Student: The target is the bacterial cation tolerance protein CutA: MRASHQKIVVVLVTCPTRAAAERLARALVARRLAACANVVPGLTSLFWWKGKLDRCPETLLLLKTTSAGFEPLRRAVLALHPYEVPEIIALPVSAAHPPYRRWVSSSVRAAPSA

The starting design is an 89-residue minibinder: HQPYFDEDAKTEEERDAALDLRILILEKNVELFPEAKNEESTQRVVDEVAAKAMKDPEFMKILEKYFPDGDHEEILKRITRNFIEGYLQ

Where do they meet?

Tutor: Structures and outcomes here are all computed, with nothing measured experimentally. The binder's N-terminal loop lies along the target's Pro82 to Glu84 loop, making backbone hydrogen bonds. Binder helix 1 covers target Arg23 and Leu80 and reaches Arg31, while helix 4 rests on the target helix bearing Arg75, Ala76 and Ala79. Each trial is compared with the parent, meaning the best design so far.

Student: After Y87D, does the binder attach better than before?

Tutor: No, it is predicted to attach far less well. Binder Tyr87, in helix 4, lies across target Arg75, Ala76 and Ala79, and with aspartate no reliable pose emerges. A short, charged side chain probably cannot replace a broad ring over those alanines.

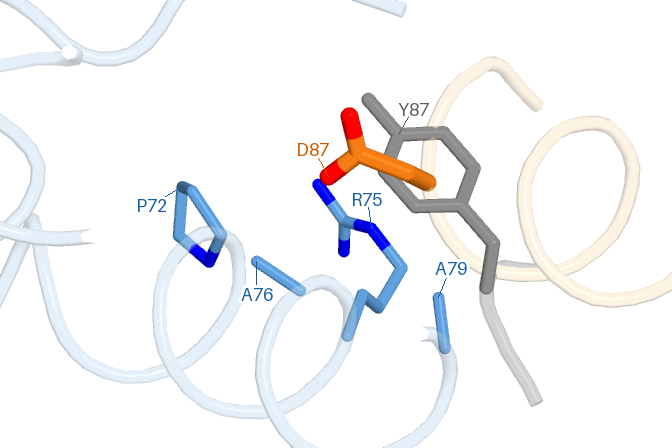
Y87D is shown near target Arg75, Ala76 and Ala79, with the old side chain gray, the new one orange and target residues blue. Each close-up shows one of several predicted models, with close polar atoms joined by dashes; the text follows the consensus of the predictions, so the two can differ.

Student: True or false: with D16P, the binder no longer binds as well as the parent.

Tutor: True, predicted binding is far weaker. Binder Asp16 forms a salt bridge with target Arg23, whereas the variant cannot be placed with confidence. Proline lacks a backbone amide hydrogen, so it may distort helix 1.

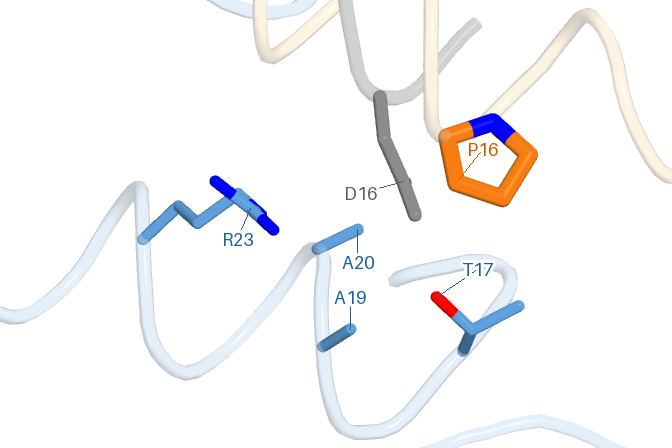
D16P is shown near target Ala19, Ala20 and Arg23.

Student: True or false: relative to the parent, L26Y would favor binding.

Tutor: False; it is expected to disfavor binding strongly. Binder Leu26, in helix 1, fits against target Arg31 and Leu80. Tyrosine leaves the pose uncertain, perhaps because its rigid ring is too bulky there.

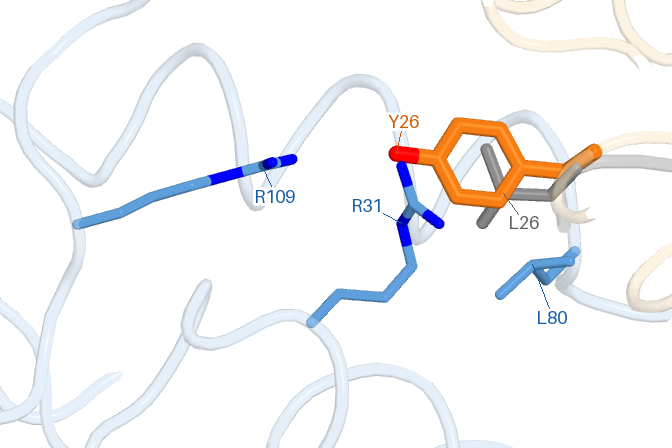
L26Y is overlaid on the parent's pose beside target Arg31 and Leu80.

Student: Is D16N+G86P likely to hurt the interaction?

Tutor: Yes, it is predicted to hurt, and no dependable pose remains. Asparagine removes a charge facing target Arg23. Binder Gly86 only grazes target Arg75, Leu78 and Ala79, but proline could strain helix 4. Neither change can be blamed individually.

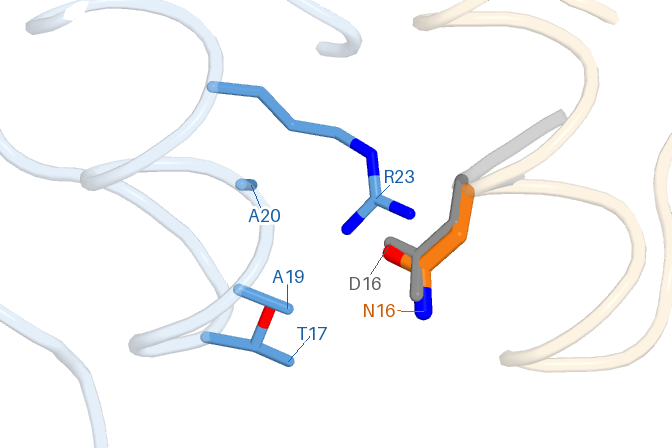
D16N is shown near target Thr17, Ala20 and Arg23.

Student: How does Y4L alter the way the binder recognises the target?

Tutor: Modelled recognition worsens sharply. Binder Tyr4, in the N-terminal loop, nestles against target Pro16, Pro82 and Tyr83, and the leucine variant has no settled placement. Aromatic rings pack well on prolines, which suggests that hydrophobicity alone is insufficient here.

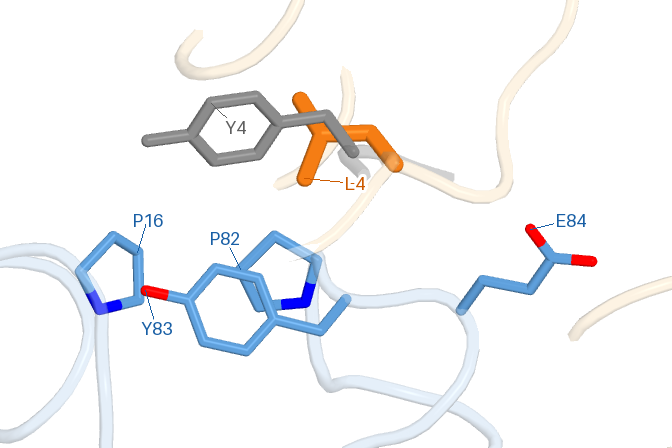
Y4L is shown with target Pro16, Pro82 and Tyr83.

Student: After L26M, does the binder attach better?

Tutor: No, predicted attachment is about as before, so the parent stays. Methionine touches target Arg31 and Leu80 just as leucine does. A flexible, nonpolar chain of similar size seems an adequate substitute.

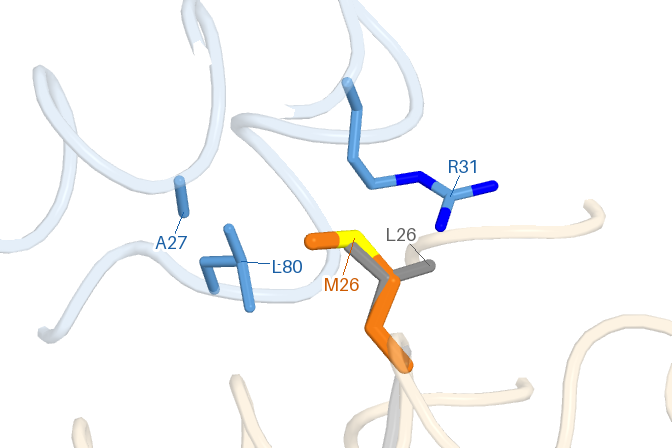
L26M is shown with target Ala27, Arg31 and Leu80.

Student: True or false: with H1I, the binder no longer binds as well as the parent.

Tutor: False; it is predicted to bind about as well. Binder His1 only brushes target Phe47 and Cys56. Isoleucine instead meets target Trp49 and Val85, and binder Pro3 gains packing against target Glu84. The added contacts bring no clear benefit, and the change is not kept.

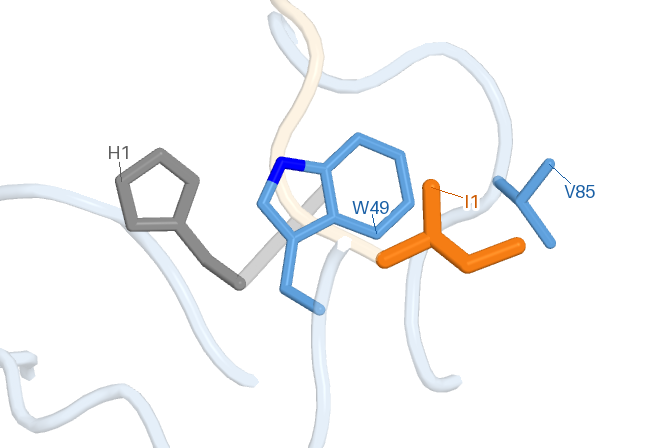
H1I is shown near target Trp49 and Val85, with the parent overlaid on the new pose.

Student: True or false: H1I+Y4V would favor binding.

Tutor: False; computed binding is far worse, with no trustworthy pose. Since H1I alone is about neutral, the likely cause is Y4V, which takes the binder's ring away from target Pro16, Pro82 and Tyr83.

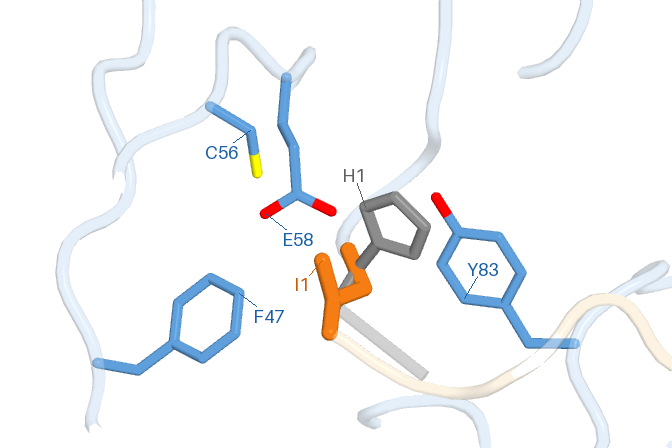
H1I is shown near target Phe47, Cys56 and Tyr83.

Student: Is Y4T+L26G likely to hurt the interaction?

Tutor: Yes, it is predicted to hurt badly, leaving the pose unresolved. Threonine replaces the ring beside the target's prolines, and glycine removes the side chain against target Arg31 and Leu80. Both plausibly cost packing, though their shares cannot be separated.

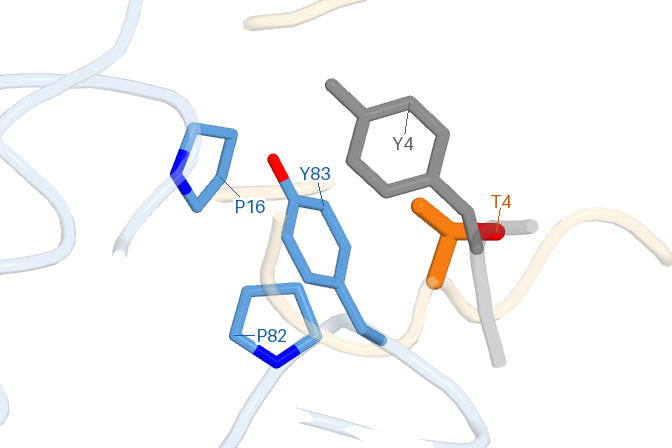
Y4T is overlaid on the parent's pose beside target Pro16, Pro82 and Tyr83.

Student: How does D20Y alter recognition?

Tutor: Predicted recognition becomes far worse. Binder Asp20, in helix 1, forms a salt bridge with target Arg23, and the variant finds no convincing placement. The lost charge, the added bulk or both could be responsible.

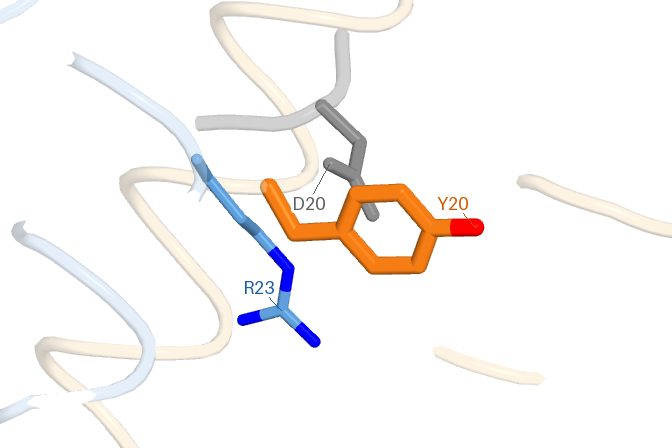
D20Y is shown beside target Arg23.

Student: Does the binder attach better after L26D?

Tutor: No, it is expected to attach far less well, and its pose is unreliable. Although target Arg31 is positive, binder Leu26 probably uses that residue's hydrocarbon stem, together with target Leu80, as a nonpolar surface. Aspartate would suit that poorly.

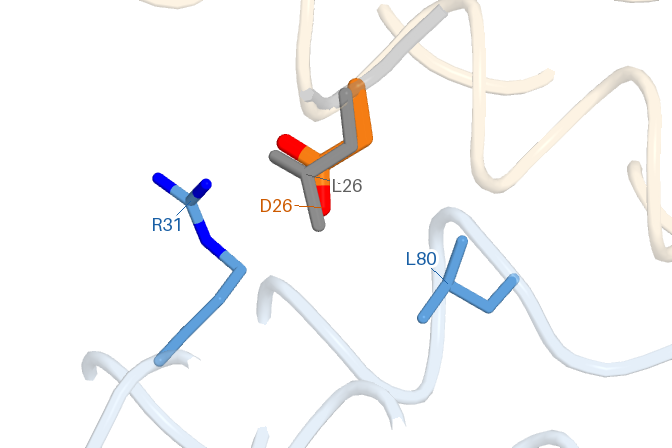
L26D is overlaid on the parent's pose beside target Arg31 and Leu80.

Student: True or false: with D16I, the binder no longer binds as well as the parent.

Tutor: False; modelled binding is about the same. The salt bridge to target Arg23 disappears, but isoleucine still touches that residue and adds target Ala19 and Ala20. Packing may offset the lost charge pair, which also points to the backbone as proline's problem at this position. The starting design remains the parent.

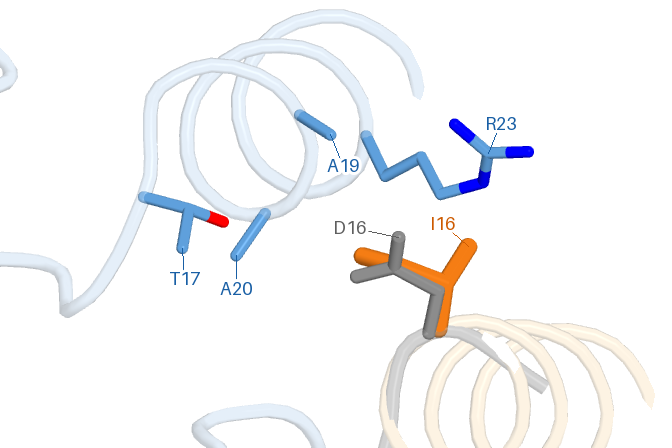
D16I is shown with target Ala19, Ala20 and Arg23.

Student: True or false: relative to the parent, F83M would favor binding.

Tutor: True, the predicted gain is large, and this variant becomes the parent. In helix 4, binder Met83 rests on target Ala79, as phenylalanine does, while binder Leu19 gains contact with target Leu24. The flexible chain may let the helices settle more snugly, though the local contacts alone don't explain so large a gain.

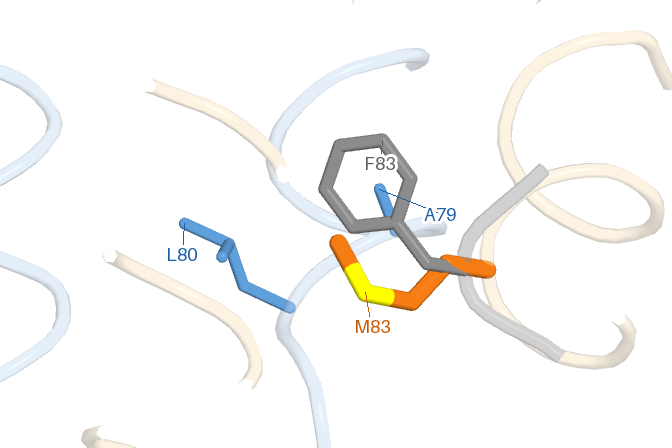
F83M is shown beside target Ala79 and Leu80.

Student: Is F5V likely to hurt the interaction?

Tutor: No, it is predicted to help, and it is carried forward with F83M. In the parent's loop, Phe5 makes a backbone hydrogen bond with target Pro82 and leans on target Glu84. Valine keeps both and adds packing against target Pro82 and Tyr83. Its smaller, branched side chain may help the two loops lie together.

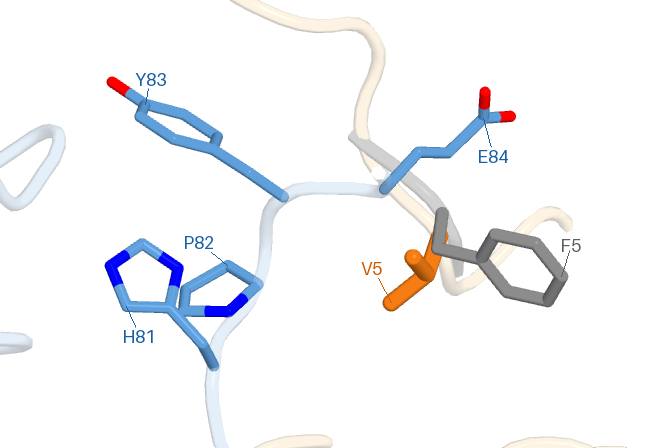
F5V is shown with target Pro82, Tyr83 and Glu84.

Student: How does V5L+M83Y alter recognition?

Tutor: Computed recognition worsens greatly. Binder Leu5 keeps the backbone bond and the contact with target Glu84, but loses packing against target Pro82 and Tyr83. The binder's own Tyr83 still meets target Ala79, while binder Tyr87 loses target Ala76. Larger side chains may loosen both patches, but neither change is isolated.

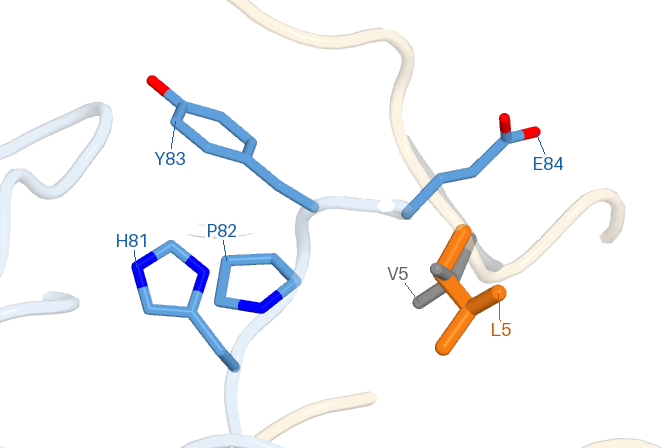
V5L is shown with target Pro82, Tyr83 and Glu84.

Student: With Met83 and Val5 in the parent, does the binder attach better after Y87D?

Tutor: No, predicted attachment is again far weaker. This time there is a pose to inspect: binder Asp87 retains target Arg75 but loses Ala76 and Ala79. That supports the idea that the ring matters for covering the alanines.

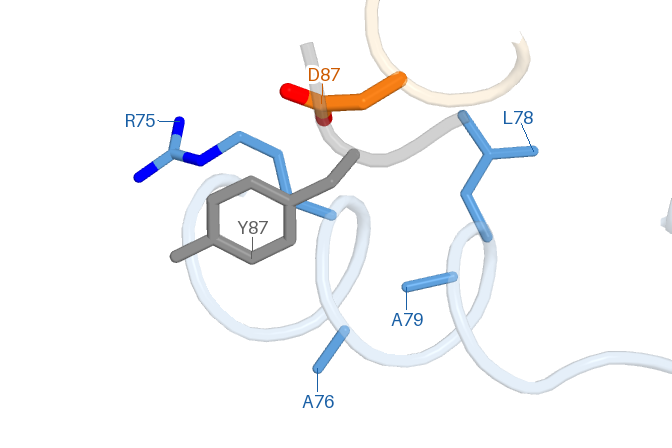
Y87D is shown with target Arg75, Ala76, Leu78 and Ala79.

Student: True or false: with L26I, the binder no longer binds as well as the parent.

Tutor: True, it is predicted to bind less well. Both side chains touch target Arg31 and Leu80, so the contacts don't explain the drop. Isoleucine branches closer to the backbone, which may suit this helical position less well.

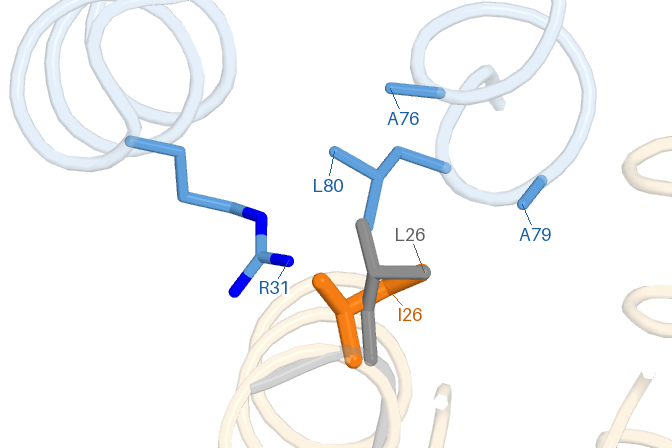
L26I is shown near target Arg31, Ala79 and Leu80.

Student: True or false: relative to the parent, E7K+E27N would favor binding.

Tutor: True, predicted binding improves, and both changes are kept. In the binder's loop, Glu7 has no steady partner, whereas Lys7 forms a salt bridge with target Glu84. In helix 1, binder Glu27 hardly reaches target Arg31, whereas Asn27 hydrogen-bonds to it. Either new polar contact could contribute, so the credit belongs to the pair.

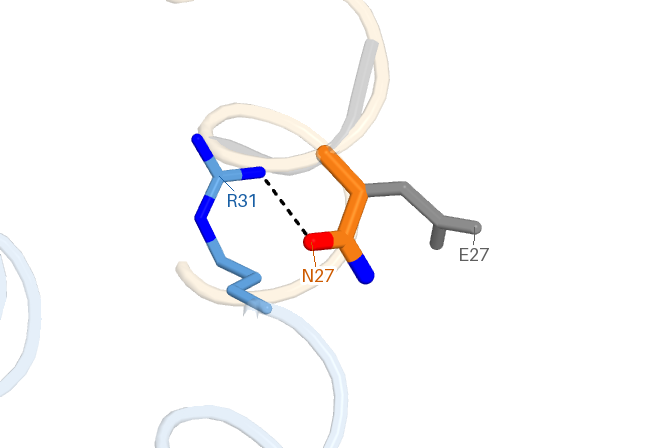
E27N is shown beside target Arg31.

Student: Which design is best overall?

Tutor: The one carrying F5V+E7K+E27N+F83M, which has a confidently modelled interface and is predicted to bind far better than the start: HQPYVDKDAKTEEERDAALDLRILILNKNVELFPEAKNEESTQRVVDEVAAKAMKDPEFMKILEKYFPDGDHEEILKRITRNMIEGYLQ

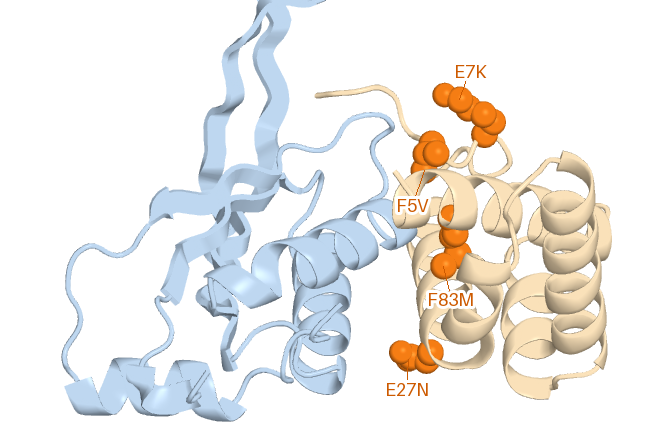
The final complex shows the target in pale blue and the binder in pale orange, with side chains that differ from the start as orange spheres.

Student: What does this target want from a binder?

Tutor: In the binder's N-terminal loop, the predictions favor backbone hydrogen bonds from Pro3 and Val5, an aromatic Tyr4 against the target's prolines, and compact valine over phenylalanine at position 5. They also favor Lys7 facing target Glu84 together with Asn27 facing target Arg31.

In helix 1, they favor keeping binder Asp20 opposite target Arg23, while position 16 accepts either aspartate's salt bridge or isoleucine's packing. Position 26 suits a medium-sized nonpolar chain, leucine or methionine. Binder Leu19, Arg22 and Ile23 also gather around target Leu80, though no trial varies them. In helix 4, the preference is for flexible Met83 and the broad ring of Tyr87 over target Ala79.

The predictions argue against proline in these helices, smaller replacements for binder Tyr4, tyrosine at 20 or 26, isoleucine at 26, and aspartate at 26 or 87, even with a target arginine close by.